# Designing a minibinder against phage RusA

The target was crossover junction endodeoxyribonuclease RusA from an uncultured Caudovirales phage.

Target sequence: MIATLQLPLTPSMNTYWRNFRGRTVLSQAGRDYKLAVQEYVTINNIPSFGSSRLHAIITVFPRDKRKIDLDNRLKGLFDALQDAGVYDDDSQFDLIQIARGKIKPGGGCTIVINELSE

Starting binder sequence: QNFELSPELKEAMNQLADALEKLAKSDSEKMIEYAKEVVKEIEKFMETAEKEGISEKDVMKFYQIINTAAQQRLQ

Co-folded model of the target and the binder:
Amino acid sequence: MIATLQLPLTPSMNTYWRNFRGRTVLSQAGRDYKLAVQEYVTINNIPSFGSSRLHAIITVFPRDKRKIDLDNRLKGLFDALQDAGVYDDDSQFDLIQIARGKIKPGGGCTIVINELSE
Amino acid sequence: QNFELSPELKEAMNQLADALEKLAKSDSEKMIEYAKEVVKEIEKFMETAEKEGISEKDVMKFYQIINTAAQQRLQ
Repeated sequence: MIATLQLPLTPSMNTYWRNFRGRTVLSQAGRDYKLAVQEYVTINNIPSFGSSRLHAIITVFPRDKRKIDLDNRLKGLFDALQDAGVYDDDSQFDLIQIARGKIKPGGGCTIVINELSE
Repeated sequence: QNFELSPELKEAMNQLADALEKLAKSDSEKMIEYAKEVVKEIEKFMETAEKEGISEKDVMKFYQIINTAAQQRLQ
């Protein structure tokens, strides 16, 4: 099974999560992103991969020429997809590939989720 | 409702669906190579859609078609 999702650019970890009284908690930007991902998954009938082993292929489209850390987008993206029910746990990813795409107004994030055979 | 696609956009969508099928059928030896082809086809599709002025809403709809086509090829 394989699925391609075209999502908004994931907030950076420093924006997605915040520190509150010594605890890491989900920010409002993180809550908004999760809702956007949940809506996308529902509207587009994205299948659930259940507990399968997974391969992720991620293309990050920057919104401008500023250099962004690609890996800083992964945890928020995987958290939102897990919460939307696309898979049970982000520990299911055995192979993760991430690349920088072309600059796109507003930015974006494309993820391909490919089921691995055992 | 039928949606008319330019020949260029239809070809880009078909090429992306073909690349996704190849990746989904790949073994571990070819997986990284085929994933690079998928990324290339995604960039080509997105560039074609931008050039034709396709809205973000319609791009979402095209990914539904691409996903359906790839799944049908894997049956």

All structures and binding effects described here were computed, not measured.

## 1. Position 3

For this binder, phenylalanine 3 to leucine was predicted to be binding-neutral. Neither side chain made steady target contact from this loop position, which probably explained the tie. The starting design remained the baseline, the best design so far.

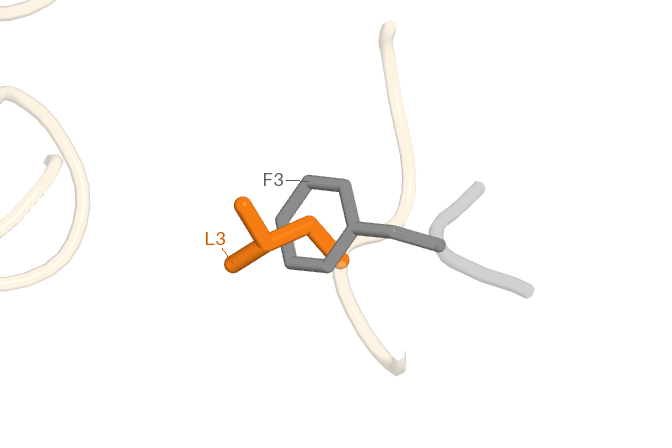
Phenylalanine 3 to leucine, with the old side chain gray and the new one orange; target residues, blue in close-ups, are too distant to appear. Throughout, dashed lines are the polar contacts of just the one model drawn; only those that persist from model to model count as bonds in the text.

## 2. Position 35

With alanine 35 to glycine, the binder likely ranked above the baseline. In helix 2, Ala35 had packed against target Ile57; glycine only grazed Ile57 and Gln97. Removing the methyl group may have let the helix settle closer, since binder Ile32 gained a backbone hydrogen bond to target Gln97 and binder Leu23 reached target Ile57 and Asn114. This variant became the baseline.

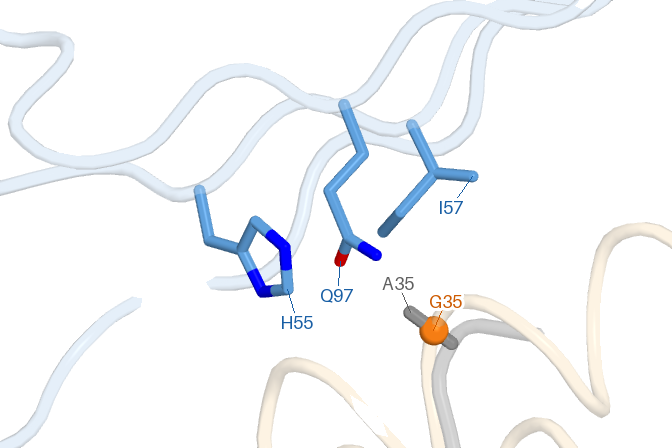
Alanine 35 to glycine beside target His55, Ile57 and Gln97.

## 3. Positions 28, 36 and 39

Carrying serine 28 to glutamate, lysine 36 to glutamate and valine 39 to threonine, all in helix 2, the binder was predicted to bind better than the baseline. Glu28 formed a salt bridge with target Arg53, where serine had made no steady contact. Positions 36 and 39 still only brushed the target. The charge pair was a plausible cause, though never isolated. All three changes were kept.

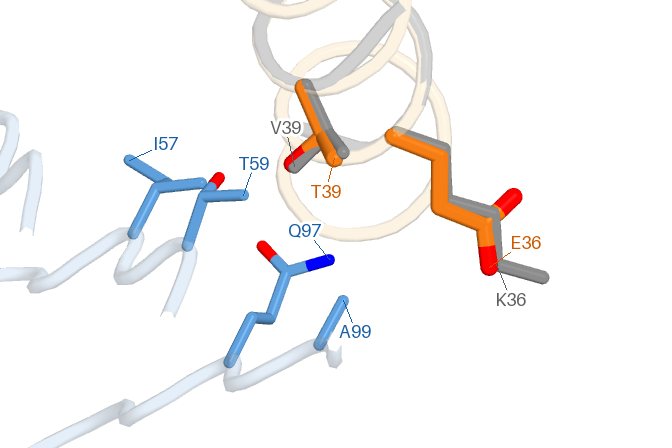
Valine 39 to threonine and lysine 36 to glutamate near target Ile57, Thr59, Gln97 and Ala99.

## 4. Positions 35, 47 and 67

Against the baseline, glycine 35 to alanine, glutamate 47 to alanine and asparagine 67 to glycine likely lost heavily on binding. No reliable pose emerged. The changes removed the side chains that had paired with target Lys102 (Glu47, helix 2) and hydrogen-bonded to the backbone of target Thr4 (Asn67, helix 3). The starting design had accommodated Ala35, so that reversal alone seemed an insufficient explanation.

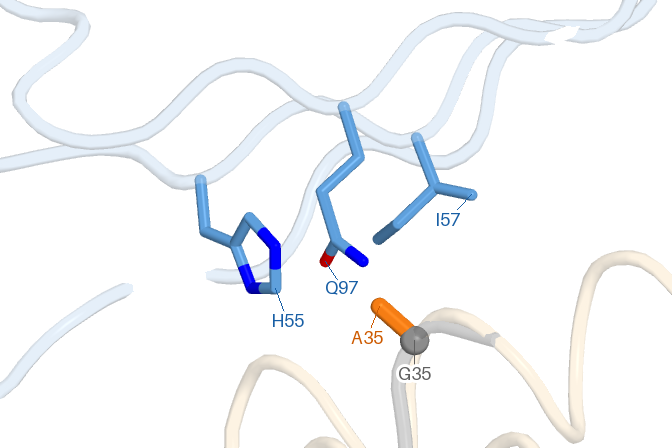
Glycine 35 to alanine, laid onto the earlier pose, near target His55, Ile57 and Gln97.

## 5. Position 47

For this binder, glutamate 47 to proline was predicted to hinder binding. The salt bridge to target Lys102 gave way to a glancing contact. Proline lacks the charge and can distort a helix, and either could have mattered.

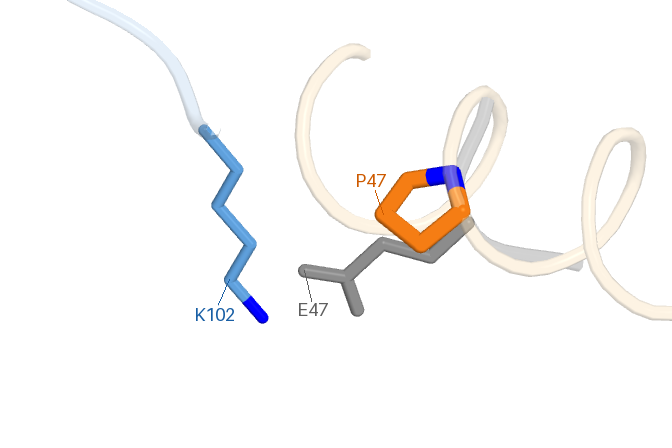
Glutamate 47 to proline beside target Lys102.

## 6. Positions 38, 46 and 71

With valine 38 to isoleucine, methionine 46 to leucine and glutamine 71 to methionine, the binder likely ranked below the baseline. In helix 2, Ile38 gained packing against target Val112, while Leu46 kept target Phe61 but lost Lys104. In helix 3, Met71 traded a hydrogen bond to the backbone of target Ile2 for contact with target Met1. The added packing apparently did not compensate, and the variant was dropped.

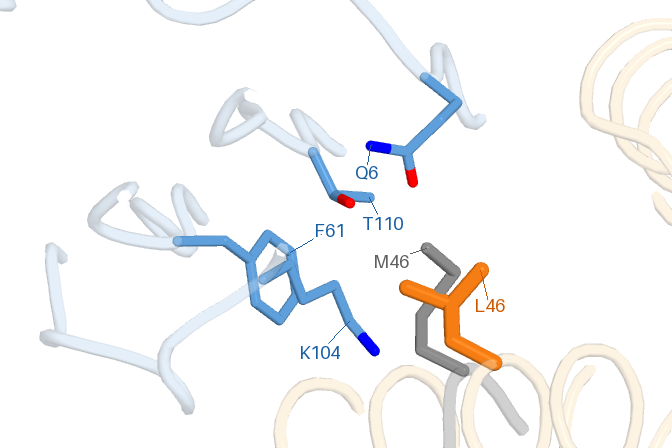
Methionine 46 to leucine among target Gln6, Phe61, Lys104 and Thr110.

## 7. Positions 32, 35 and 47

Carrying isoleucine 32 to valine, glycine 35 to serine and glutamate 47 to lysine, the binder was predicted to bind far worse than the baseline. It could not be placed confidently. Valine shortened a side chain that had rested on target Leu95, serine added bulk near target Ile57, and lysine risked repelling target Lys102. Any of these could have contributed.

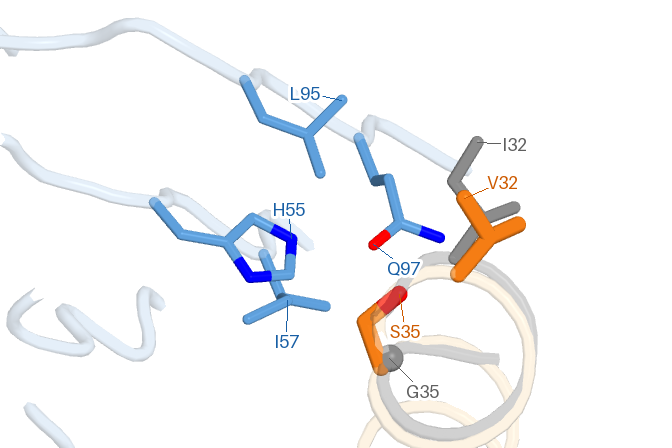
Glycine 35 to serine and isoleucine 32 to valine, laid onto the earlier pose, near target His55, Ile57, Leu95 and Gln97.

## 8. Positions 20, 43 and 67

Against the baseline, leucine 20 to methionine, glutamate 43 to aspartate and asparagine 67 to lysine likely lost by a wide margin on binding. Asp43, in helix 2, gained a salt bridge and hydrogen bond with target Lys102. However, Met20 in helix 1 lost target Val112, Lys67 lost target Thr4, and binder Leu23 and Ala24 came away from target Ile2. Loosening around the target's first strand probably outweighed the new polar contacts.

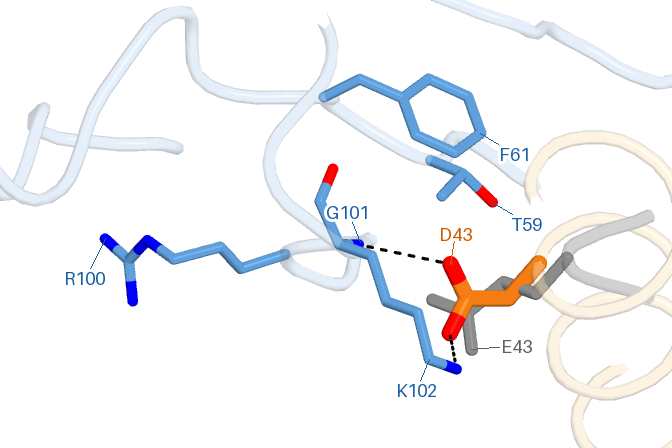
Glutamate 43 to aspartate near target Thr59, Phe61, Arg100, Gly101 and Lys102.

## 9. Positions 23, 50 and 56

For this binder, leucine 23 to phenylalanine, glutamate 50 to lysine and glutamate 56 to aspartate were together predicted to hinder binding. Phe23, in helix 1, added contacts with target His55 and Val112. Lys50 stayed peripheral, and Asp56 in helix 3 kept the salt bridge to target Lys104. The bridges to target Arg53 and Lys102 both disappeared, perhaps because the larger ring shifted the binder.

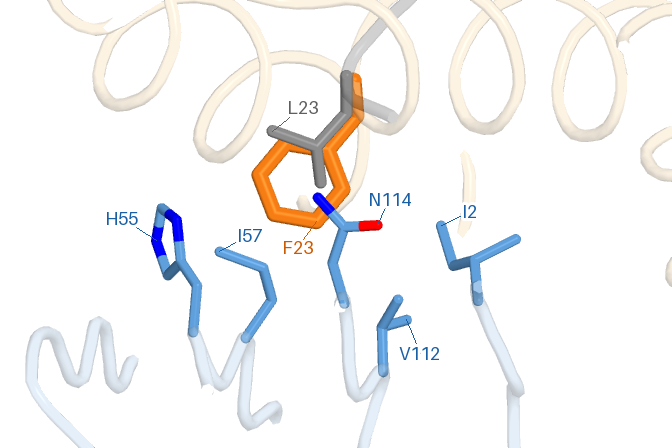
Leucine 23 to phenylalanine among target Ile2, His55, Ile57, Val112 and Asn114.

## 10. Positions 20, 47 and 50

With leucine 20 to valine, glutamate 47 to glutamine and glutamate 50 to lysine, the binder likely ranked far below the baseline. The shorter Val20 kept target Ile2 but lost Val112. Neutral Gln47 touched target Lys102 without a salt bridge, and Lys50 added positive charge near that lysine-rich loop. Poorer packing and charge matching may both have counted.

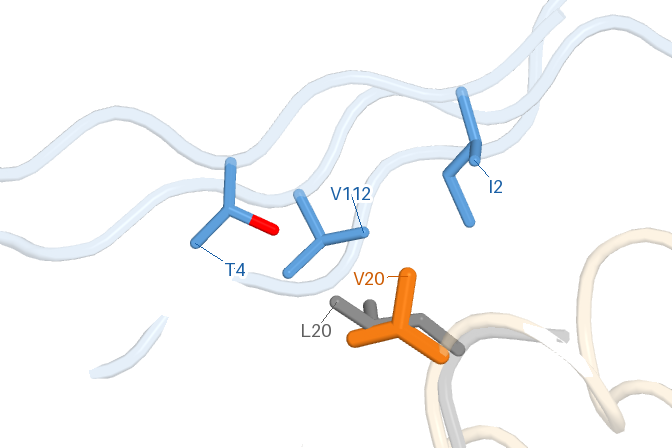
Leucine 20 to valine beside target Ile2, Thr4 and Val112.

## 11. Positions 31, 47 and 71

Carrying methionine 31 to leucine, glutamate 47 to aspartate and glutamine 71 to alanine, the binder was predicted to bind better than the baseline. In helix 2, Met31 had packed only against target Leu116; branched Leu31 also engaged His55 and Leu95. Asp47 preserved the bridge to target Lys102, while Ala71 gave up the hydrogen bond to target Ile2. Fuller hydrophobic packing was a plausible but unisolated cause. This variant became the baseline.

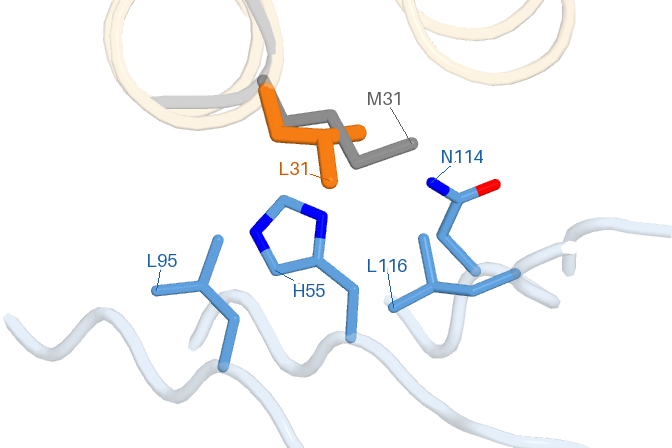
Methionine 31 to leucine among target His55, Leu95, Asn114 and Leu116.

## 12. Positions 60, 64 and 69

Against the baseline, methionine 60 to glycine, glutamine 64 to serine and alanine 69 to aspartate, all in helix 3, likely tied on binding. Gly60 lost the packing against target Tyr40, Ser64 replaced packing against target Asn44 with a hydrogen bond, and position 69 stayed clear of the target. New contacts with target Gln6 may have offset any loss. The baseline stood.

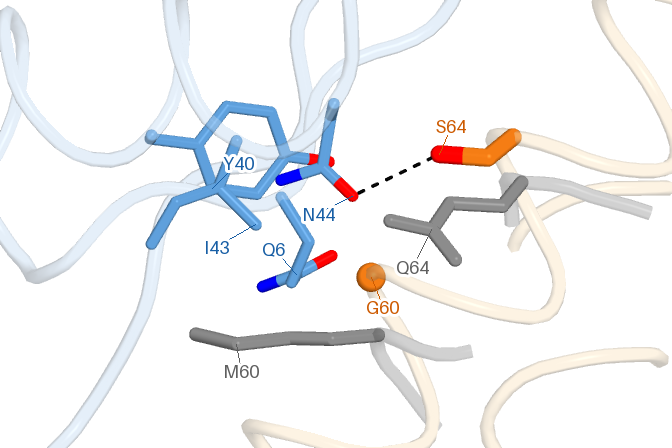
Methionine 60 to glycine and glutamine 64 to serine near target Gln6, Tyr40, Ile43 and Asn44.

## 13. Positions 41, 46 and 69

For this binder, glutamate 41 to glutamine, methionine 46 to glutamate and alanine 69 to aspartate were together predicted to be binding-neutral. Positions 41 and 69 made no steady target contact. Glu46 kept target Phe61, formed a salt bridge with Lys104 and hydrogen-bonded to Thr110. The cost of partly burying a charge may have cancelled those gains. None of the changes was kept.

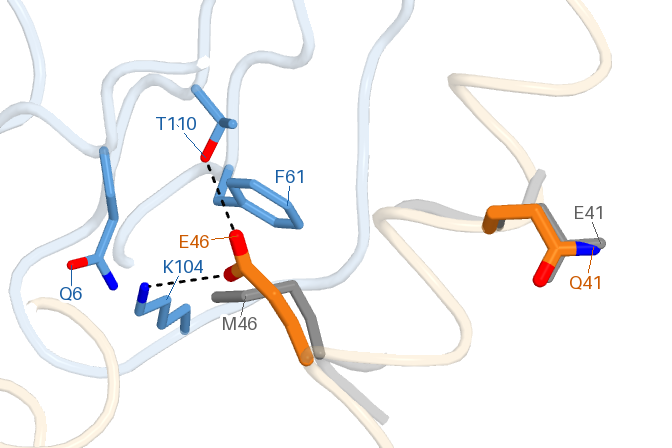
Methionine 46 to glutamate and glutamate 41 to glutamine, with target Gln6, Phe61, Lys104 and Thr110.

## 14. Position 24

With alanine 24 to tyrosine, the binder likely ranked far below the baseline. In helix 1, tyrosine kept alanine's contact with target Ile2 and added packing and a hydrogen bond with target Met1. Neighboring binder Leu23 lost Ile2, however, suggesting that the bulky ring disturbed a close fit.

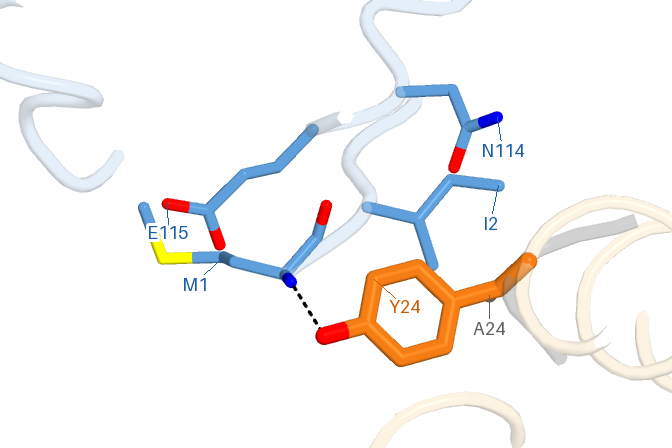
Alanine 24 to tyrosine near target Met1, Ile2, Asn114 and Glu115.

## 15. Position 67

Carrying asparagine 67 to glutamine, the binder was predicted to bind worse than the baseline. Glutamine hydrogen-bonded to the backbones of both target Ile2 and Thr4, but no longer packed against Thr4. The shorter, less flexible asparagine probably fitted this strand better.

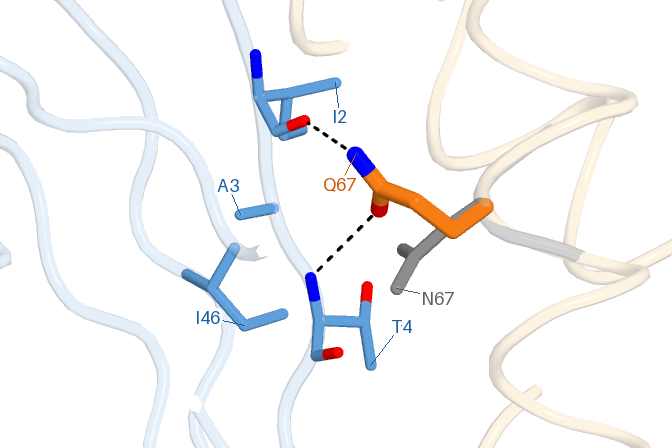
Asparagine 67 to glutamine beside target Ile2, Ala3, Thr4 and Ile46.

## 16. Position 60

Against the baseline, methionine 60 to glycine alone likely tied on binding. Packing against target Tyr40 vanished, leaving a faint contact with target Asn44. As in variant 12, the methionine appeared dispensable, but the baseline was retained.

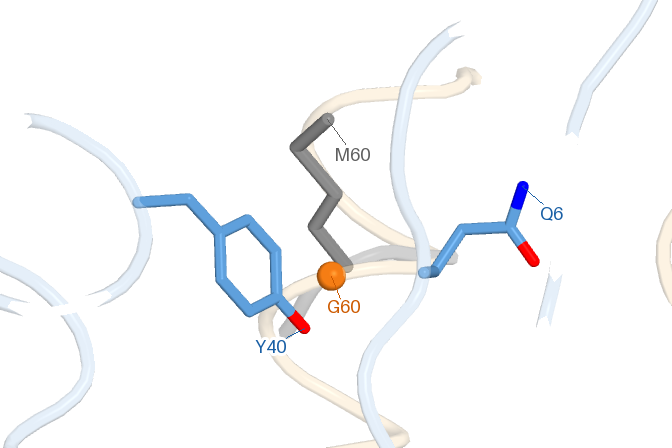
Methionine 60 to glycine near target Gln6 and Tyr40.

## 17. Positions 24, 35 and 39

For this binder, alanine 24 to asparagine, glycine 35 to tyrosine and threonine 39 to glutamate were together predicted to hinder binding severely. No dependable pose was found. Each change enlarged a residue facing the target's strands, at Ile2 or around Ile57, so crowding was a likely cause.

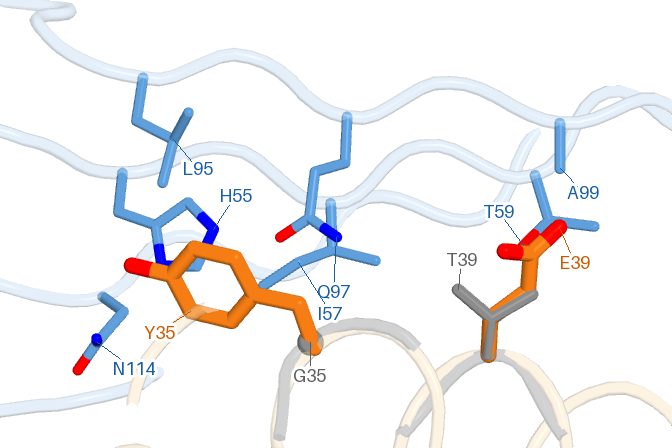
Glycine 35 to tyrosine and threonine 39 to glutamate, laid onto the earlier pose, near target His55, Ile57, Thr59, Leu95, Gln97, Ala99 and Asn114.

## The final design

Variant 11, which also carried the changes from variants 2 and 3, was the overall best. It was predicted to bind far better than the start, with a confidently modelled interface.

Final binder sequence: QNFELSPELKEAMNQLADALEKLAKSDEEKLIEYGEEVTKEIEKFMDTAEKEGISEKDVMKFYQIINTAAAQRLQ

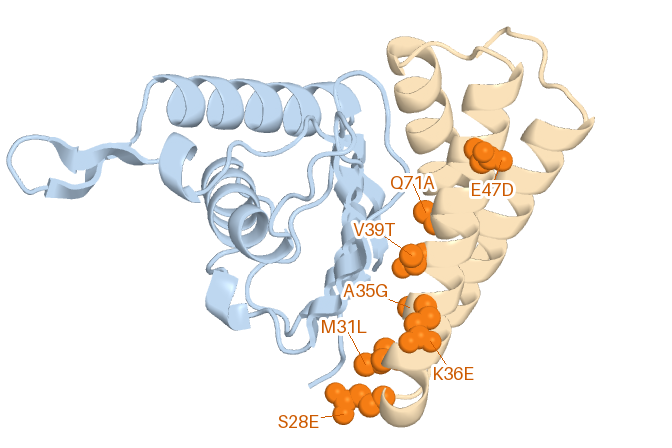
The final complex, with the target pale blue, the binder pale orange and side chains that differ from the start as orange spheres.

## What the predictions favored

The predictions favored aliphatic packing on the target's strands: binder Leu20 and Leu23 around target Ile2, with Leu20 also reaching Val112, and binder Leu31 and Ile32 on the patch formed by target His55, Leu95 and Leu116. Where the helices lay close, they favored small residues, namely Ala24 and Gly35. Glycine 35 was the only gain isolated by a single change.

Acidic binder residues suited the basic rim: Glu28 for target Arg53, aspartate or glutamate at 47 for Lys102, and Glu56 for Lys104. Binder Asn67 suited the backbone of target Thr4, whereas binder position 60 needed no side chain.

The changes to avoid, several seen only in combinations, were bulk at binder positions 24 and 35, loss of the acid at 47, and replacement of Leu20 or Asn67. Extra contacts often brought no predicted benefit when established ones were lost.